# Design review: a minibinder against a TetR family transcriptional regulator

The target was a TetR family transcriptional regulator.

Target sequence: MRESASTASSPSSSASAEPRLNRRQAAKVRTRQKVLDAARDLFAERGYEPATIRDIAKGAGMSTGAVFANFQDKAELFEAVLTEDMAGLAETMKNGAGDGSTRDRLVNALSAGYHGSIDQLPLFQAIVARSWFQPVAAETRQRAATRALTDVIAGILRDGVASGELKQDADVPLLTELTWDAYLSNYRRAAYDGWTVDQLADHVGRQVDALLAGARAR

Starting binder sequence: PAAFDLSTFSEPTLEYIQYRLRRRKSKVLARIANGEDDPATRRELAHVEADEARVEEALRRKA

Predicted complex (target, then binder):
């Protein structure tokens, strides 16, 4: 004997929809993260140009169609990887600044950045290489993705102005740009001259000393 | 130049650096297992292991 039950008008249908949407949202987040993780590994290993959507899909255990369901093209995928990685690295740099003089906090933050990123040299080489060849919209998005790092630099310098360590008229935007350019260019030393993270940290410290020399209050 | 003093880093920063080093070590070991077993790759492994030991010491000192 079969018992029939009506479920068509039950409140559980609405409750089902809500938990089901949350499960769908969770599954979508996991799928996107799998693609990002595979792309991060491939960009870190090969850089931008040799990395292909097909290889990223293979590394994620997915079809290329599933990758394209989440990302329009390789550039968007690279920008998403940058946004996530730069946010994580910025937090590491900020936590690594510690206490002390503006000079020491800045050098400590940059040193934490090198220690936290040295396993991804091809990624940082790709940031530099692509900065010279992209459509305007893509360049704008890449710059926005790296702003998390320059904001840490600018924040430390602004604190130095507020505390009186740096001149009240110190050009924080320019000092930030110069510090970021020096920091980023030093990855070439690791890539081609075999520099260790200790050599990078020492060198960026000397660069910061040179950059801050004219900005210090008396 | 003297080695950078890792004790200036916070525990969360050291833990993040440790995580990155473990990933790098795993990838270098995989490359060796896949046939890339040459002096340059072995030097890379040695550098990662040395840095790993320094980070472990710095974390131990914060405990």
């Amino acid at each position: 004997m079969r018992e029939s039950a009506s479920t068509a008008s039950s409140p559980s249908s609405s409750a089902s929809a809500e938990p089901r949407l949350n499960r769908r949202q969770a599954a979508k987040v996991r799928t996107r993260q799998k693609v990002l993780d595979a792309a991060r590994d491939l960009f870190a290993e090969r850089g931008y140009e040799p990395a292909t959507i097909r290889d990223i899909a293979k590394g994620a255990g997915m079809s290329t169609g599933a990758v394209f369901a989440n990302f329009q093209d390789k550039a968007e995928l690279f920008e998403a990887v940058l946004t996530e990685d730069m946010a994580g690295l910025a937090e590491t740099m900020k936590n690594g600044a510690g206490d002390g003089s503006t000079r020491d906090r800045l050098v400590n933050a940059l040193s934490a950045g090198y220690h936290g990123s040295i396993d991804q040299l091809p990624l940082f080489q790709a940031i530099v290489a692509r900065s010279w060849f992209q459509p305007v919209a893509a360049e704008t998005r890449q710059r926005a993705a790296t702003r998390a790092l320059t904001d840490v630099i600018a924040g430390i310098l602004r604190d130095g102005v507020a505390s009186g360590e740096l001149k009240q008229d110190a050009d924080v935007p320019l000092l930030t740009e110069l510090t970021w350019d020096a920091y980023l260019s030093n990855y070439r030393r690791a890539a081609y001259d075999g520099w260790t993270v200790d050599q990078l940290a020492d060198h960026v410290g000397r660069q910061v000393d040179a950059l801050l020399a004219g900005a210090r209050a008396r | 130049p003297a080695a950078f003093d890792l004790s200036t880093f916070s525990e969360p920063t050291l833990e993040y650096i440790q995580y990155r080093l473990r990933r790098r070590k795993s990838k270098v070991l995989a490359r060796i297992a896949n046939g890339e077993d040459d002096p340059a790759t072995r030097r890379e492994l040695a550098h990662v292991e040395a840095d790993e030991a320094r980070v472990e010491e710095a974390l131990r000192r914060k405990a």

All structures and changes in binding were predicted computationally, and none was confirmed by measurement.

## 1. Phe9 to Trp and Arg54 to His

Mutating the binder's loop residue Phe9 to Trp, together with Arg54 to His in its second helix, lowered predicted affinity. Neither this variant nor the starting design could be placed reliably on the target, so contacts offered no explanation. Trp enlarged an aromatic side chain and His largely removed a positive charge, and either could have been responsible. The starting design remained the baseline.

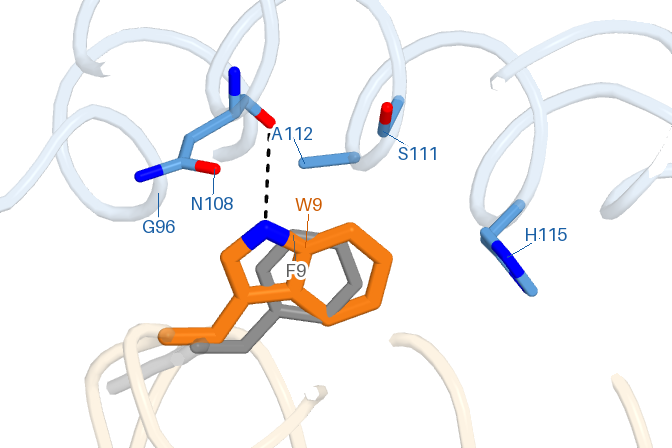
Binder Phe9 to Trp, with the old side chain in gray, the new one in orange, and target Gly96, Asn108, Ser111, Ala112 and His115 in blue. Here and below, any dashes link polar atoms that lie close in one sampled model; some don't hold up in repeat predictions, and the text doesn't count them.

## 2. Phe9 to Ser

At the same loop position, Phe9 to Ser ranked worse than the baseline and was dropped. The binding arrangement was again uncertain. Replacing a large hydrophobic ring with a small polar group may have removed useful packing, either within the binder or against the target.

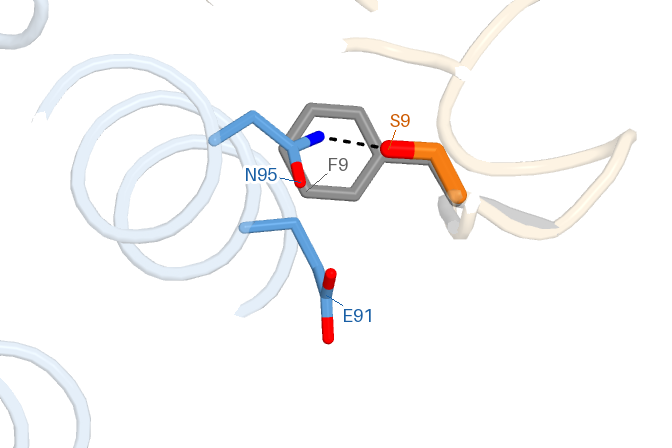
Binder Phe9 to Ser with target Glu91 and Asn95, the old binder superimposed on the new pose.

## 3. Ala3 to Tyr and Arg20 to Lys

Combining Ala3 to Tyr in the binder's loop with Arg20 to Lys in its first helix was computed to be unfavorable. Tyr added bulk near the chain's start, while Lys kept the positive charge but gave up the guanidinium group. No dependable model of the complex emerged to explain the result, and neither mutation was kept.

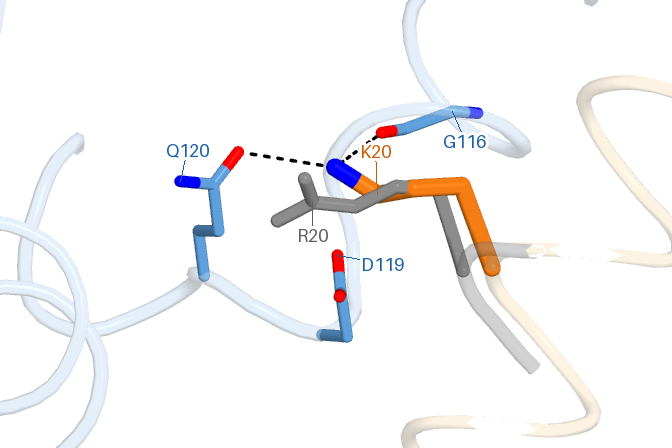
Binder Arg20 to Lys with target Gly116, Asp119 and Gln120.

## 4. Ser10 to Pro

Predicted affinity rose when the binder's Ser10 was mutated to Pro, in the loop leading into the first helix. The binder could now be placed on the target with confidence, and Pro10 rested against target Asn95. Because proline restricts the backbone, it may have held the loop in a suitable shape as well as supplying a packing surface. This variant became the baseline.

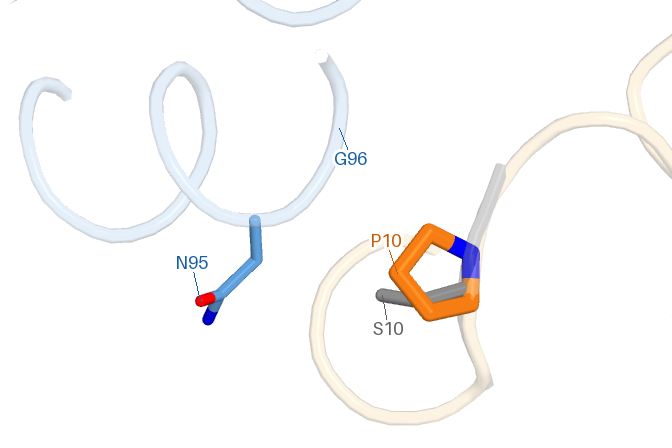
Binder Ser10 to Pro with target Asn95 and Gly96.

## 5. Thr13 to Val and His47 to Tyr

Thr13 to Val in the binder's first helix and His47 to Tyr in its second were together expected to enhance affinity. Thr13 had packed against target Thr92 and hydrogen bonded to the backbone of target Thr92 and Gly96. Val, similar in size but lacking the hydroxyl, lost those bonds and lay against target Thr92 and Asn95.

His47 had made no consistent contact, whereas the longer Tyr reached target Ile118 and Thr196 and hydrogen bonded to the backbone of target Val197. Elsewhere, binder Tyr16 lost its packing against target Gly88 and Leu89. A new anchor for the second helix was a plausible source of the gain, but the mutations were not separated. Both were carried forward.

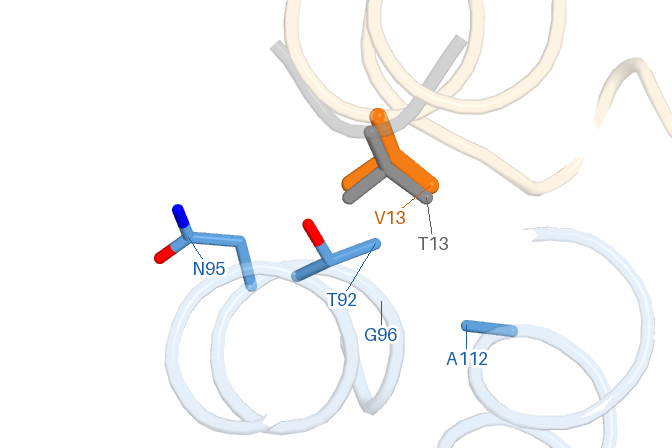
Binder Thr13 to Val with target Thr92, Asn95, Gly96 and Ala112.

## 6. Leu21 to Phe

With Leu21 to Phe in the binder's first helix, computed binding went down. Leu had packed against target Ile118. Phe kept that contact and also reached target His115, but binder Val13 lost its contact with target Thr92. The bulkier ring may have shifted the helix, gaining local contact at the expense of the fit farther along. Leu21 was retained.

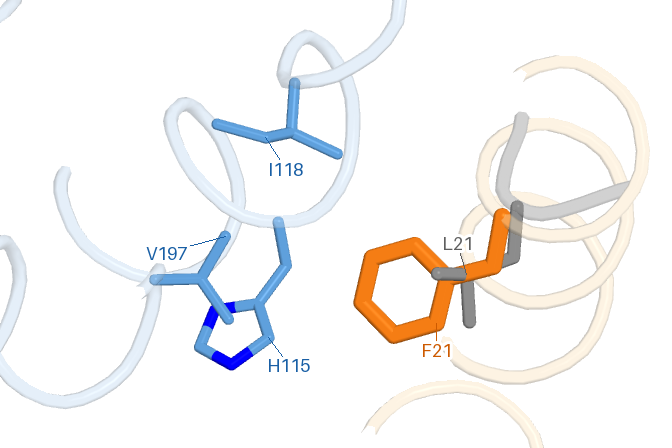
Binder Leu21 to Phe with target His115, Ile118 and Val197.

## 7. Arg20 to Lys

Made alone in the binder's first helix, Arg20 to Lys ranked worse than the baseline. Arg had lain against target Gly116, Asp119 and Gln120, forming a salt bridge with Asp119 and a hydrogen bond to the Gly116 backbone. Lys preserved the salt bridge and hydrogen bonded to target Gln120, but lost the backbone bond and the packing against Gln120. This suggested that the broad guanidinium group contributed more than charge, and Arg20 stayed.

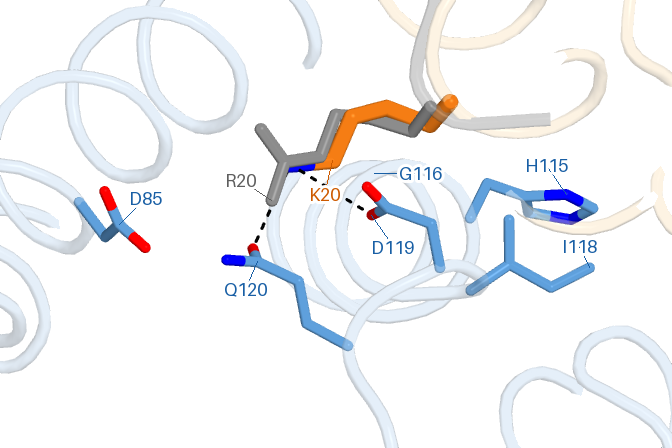
Binder Arg20 to Lys with target residues including Gly116, Asp119 and Gln120.

## 8. Arg24 to Trp and Arg54 to Asn

Arg24 to Trp in the binder's first helix, paired with Arg54 to Asn in its second, made predicted affinity fall sharply. Arg24 had packed against target Ile118 and Asp119 and hydrogen bonded to the Ile118 backbone, while Trp kept only the Asp119 packing. The shorter, neutral Asn54 lost the salt bridge to target Asp198 and found no lasting replacement.

Binder Arg20 and Leu21 also lost their packing against target Gly116 and Ile118, respectively, and binder Phe9 traded target Gly96 for His115. Removing positive charges beside acidic target residues probably hurt, although each mutation's share was unknown. Both were discarded.

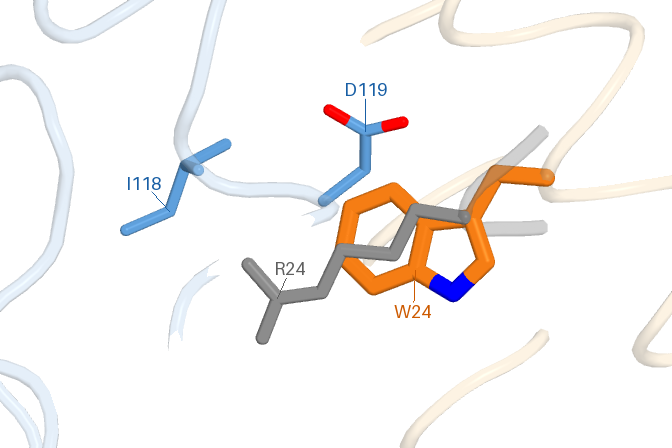
Binder Arg24 to Trp with target Ile118 and Asp119.

## 9. Phe4 to Leu and Arg23 to Lys

The variant carrying Phe4 to Leu in the binder's loop and Arg23 to Lys in its first helix was computed to be strongly unfavorable. Phe4 had rested against target Asn108 and Ser111, with its backbone hydrogen bonded to target Asp198. Leu only grazed target Ser111, His115 and Asp198. Arg23 had formed salt bridges with target Asp41 and Asp119, whereas Lys hardly reached Asp119.

Both mutations preserved chemical class, yet each smaller side chain seemed unable to fill its predecessor's place. Either could have driven the loss, and the baseline stood.

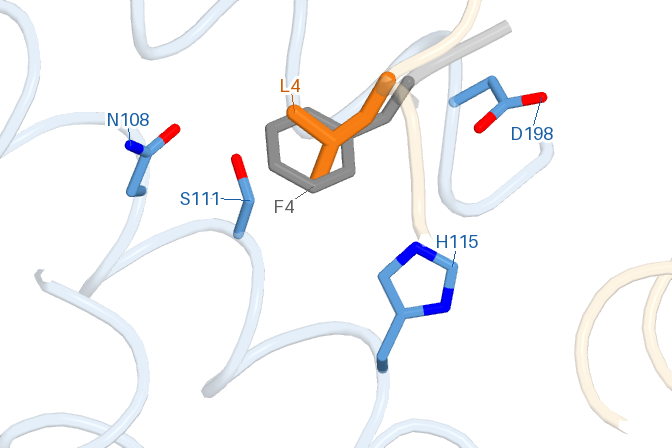
Binder Phe4 to Leu with target Asn108, Ser111, His115 and Asp198.

## 10. Arg54 to Lys

Computed binding went down steeply with Arg54 to Lys in the binder's second helix. Both side chains formed a salt bridge with target Asp198, and the only contact lost was between binder Pro1 and target Asp202. Arginine may have paired with the carboxylate in a better geometry, but the contacts did not explain so large a drop. Arg54 was kept.

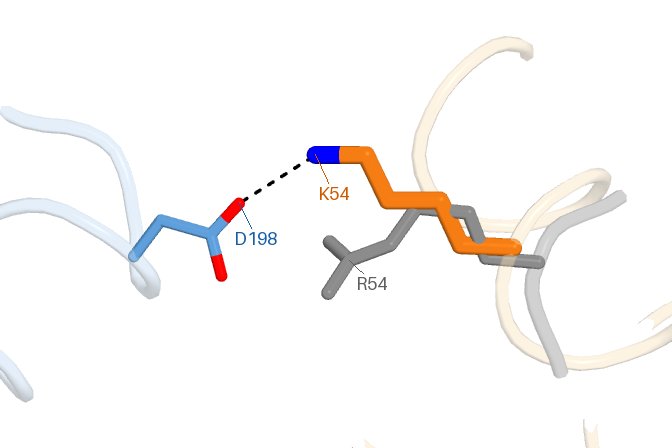
Binder Arg54 to Lys with target Asp198.

## 11. Thr8 to Val

Thr8 to Val in the binder's loop ranked better and became the baseline. Thr had no persistent contact with the target, and Val only brushed target Asn108. Exchanging a hydroxyl for a methyl group may have helped the loop settle, since so faint a contact explained little. Binder Pro1 again lost its packing against target Asp202, which suggested that this contact was dispensable.

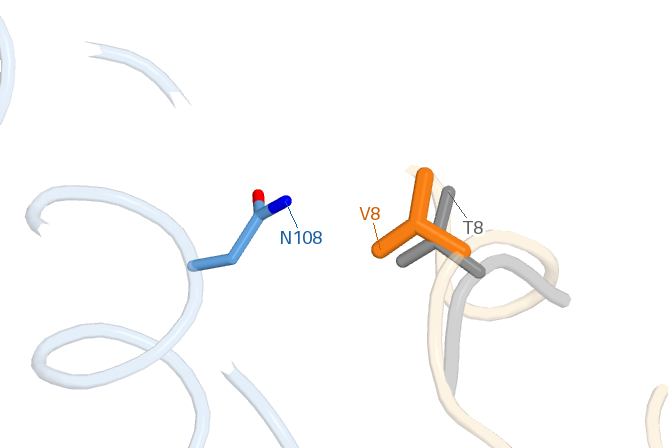
Binder Thr8 to Val with target Asn108.

## 12. Leu6 to Phe

Mutating the binder's loop residue Leu6 to Phe was expected to reduce affinity greatly. Leu and Phe both packed against target His115, so the contacts left the result unexplained. The larger, more rigid ring may have been hard to accommodate in this version of the binder. The baseline was unchanged.

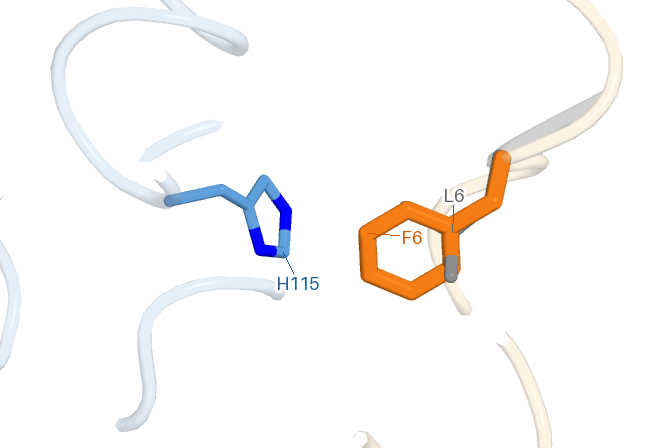
Binder Leu6 to Phe with target His115.

## 13. Leu6 to Phe and Asp51 to Ser

When Leu6 to Phe was combined with Asp51 to Ser in the binder's second helix, predicted affinity rose above the baseline. Binder position 6 still packed against target His115. Asp51 had held a negative charge close to target Asp198, whereas neutral Ser made only glancing contact there. Binder Tyr47 gained packing against target Val197 and hydrogen bonds to the side chain and backbone of target Asp198. Meanwhile, binder Phe4 lost contact with target His115, and binder Arg20 with target Gln120.

Since Leu6 to Phe alone had ranked far worse against the same baseline, the reversal could be credited to Asp51 to Ser. It probably relieved charge repulsion and let the second helix engage more closely. Both mutations were carried forward, although Ser51 was never tried with Leu6.

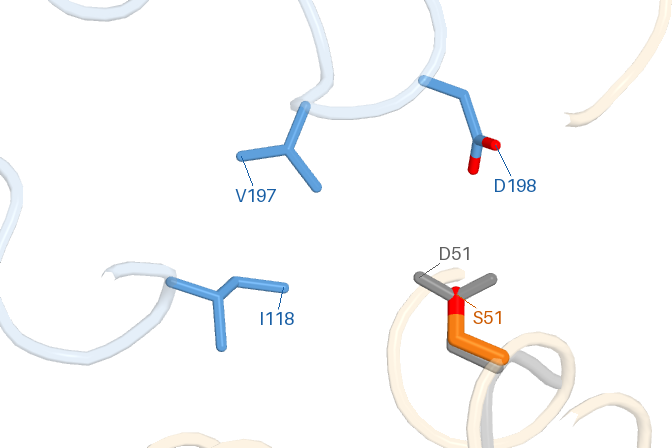
Binder Asp51 to Ser with target Ile118, Val197 and Asp198.

## 14. Pro1 to Asn and Phe6 to Ser

Pro1 to Asn and Phe6 to Ser, both in the binder's loop, were jointly computed to be unfavorable. Pro1 had rested against target Asp202 in the current baseline and Phe6 against target His115, but neither polar replacement held a stable contact.

Binder Phe4 shifted from target Ser111 to His115, and binder Tyr16 gained contact with target Gly88. Binder Arg23 lost its salt bridge to target Asp41 and came near the like-charged target Arg40. Losing nonpolar packing in the loop may thus have disturbed the wider interface. Neither mutation was kept.

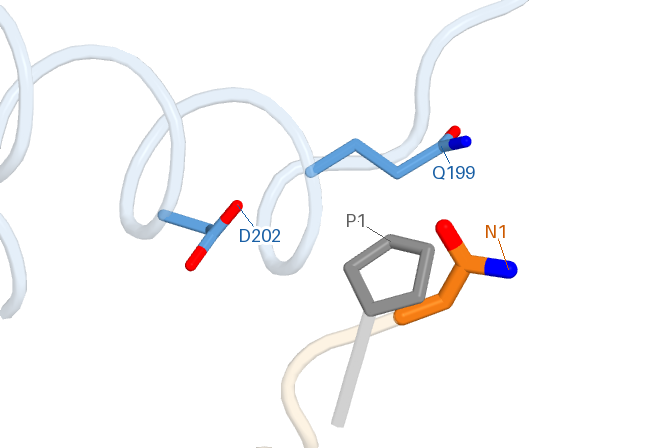
Binder Pro1 to Asn with target Gln199 and Asp202.

## 15. Tyr16 to Leu

Predicted affinity fell with Tyr16 to Leu in the binder's first helix. Tyr had spanned target Thr92 and Gly116, while Leu reached only Thr92. Glycine leaves the backbone exposed, and a long, flat ring probably covered that surface better than a branched side chain. Binder Phe4 gained packing against target Asn108, apparently without making up the difference. Tyr16 was retained.

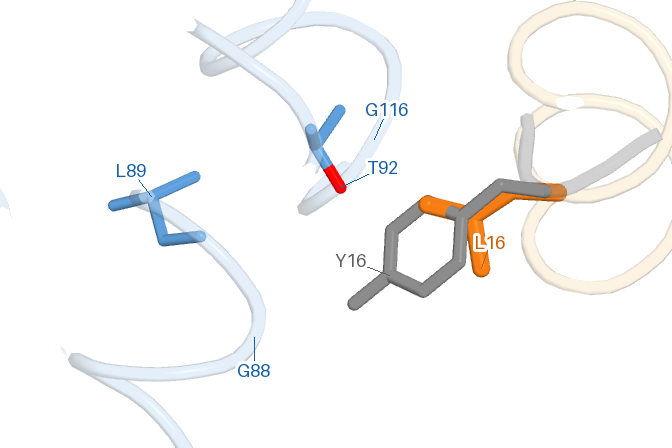
Binder Tyr16 to Leu with target Gly88, Leu89, Thr92 and Gly116.

## The final design and what the predictions favored

Variant 13 was the best design overall, ranking far better than the start with a confidently predicted interface. It carried Leu6 to Phe, Thr8 to Val, Ser10 to Pro, Thr13 to Val, His47 to Tyr and Asp51 to Ser.

Final binder sequence: PAAFDFSVFPEPVLEYIQYRLRRRKSKVLARIANGEDDPATRRELAYVEASEARVEEALRRKA

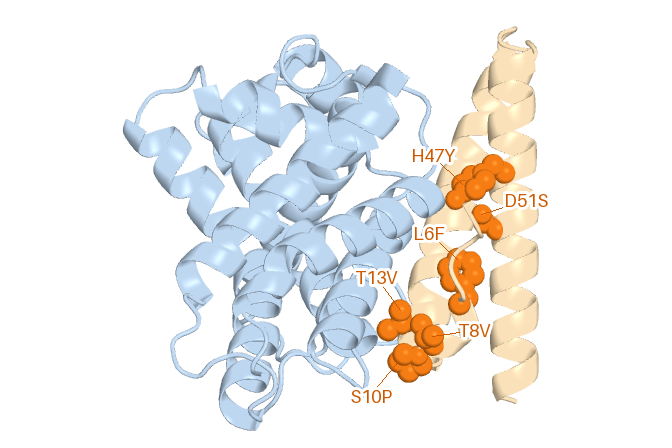
The whole final complex, with the target in pale blue, the binder in pale orange, and side chains that differ from the start as orange spheres.

In the binder's loop, the predictions favored nonpolar side chains: Phe4 against target Ser111, Phe9 over target Gly96, Asn108, Ser111 and Ala112, Pro10 against target Asn95, and Val at position 8. A hydrophobic residue at binder position 6 covered target His115, though Phe was not shown to be better than Leu.

Along the first helix, they favored aromatic Tyr16 across target Thr92 and Gly116, and aliphatic Leu21 against target Ile118. Binder Val13 and the unvaried Ile17 added packing. Binder Arg20, Arg23 and Arg24 gathered around target Asp119, whose backbone hydrogen bonded to the unvaried binder Lys27. On the second helix, the preferred partners for target Asp198 were a hydrogen-bonding Tyr47, a neutral Ser51 and a salt-bridging Arg54.

The predictions argued against a negative charge beside target Asp198, an aromatic ring in place of binder Leu21, a smaller residue at binder position 9 or 16, and Lys in place of binder Arg20 or Arg54. The preferences at binder positions 4, 13, 23, 24 and 47 were less certain, because they rested on paired mutations.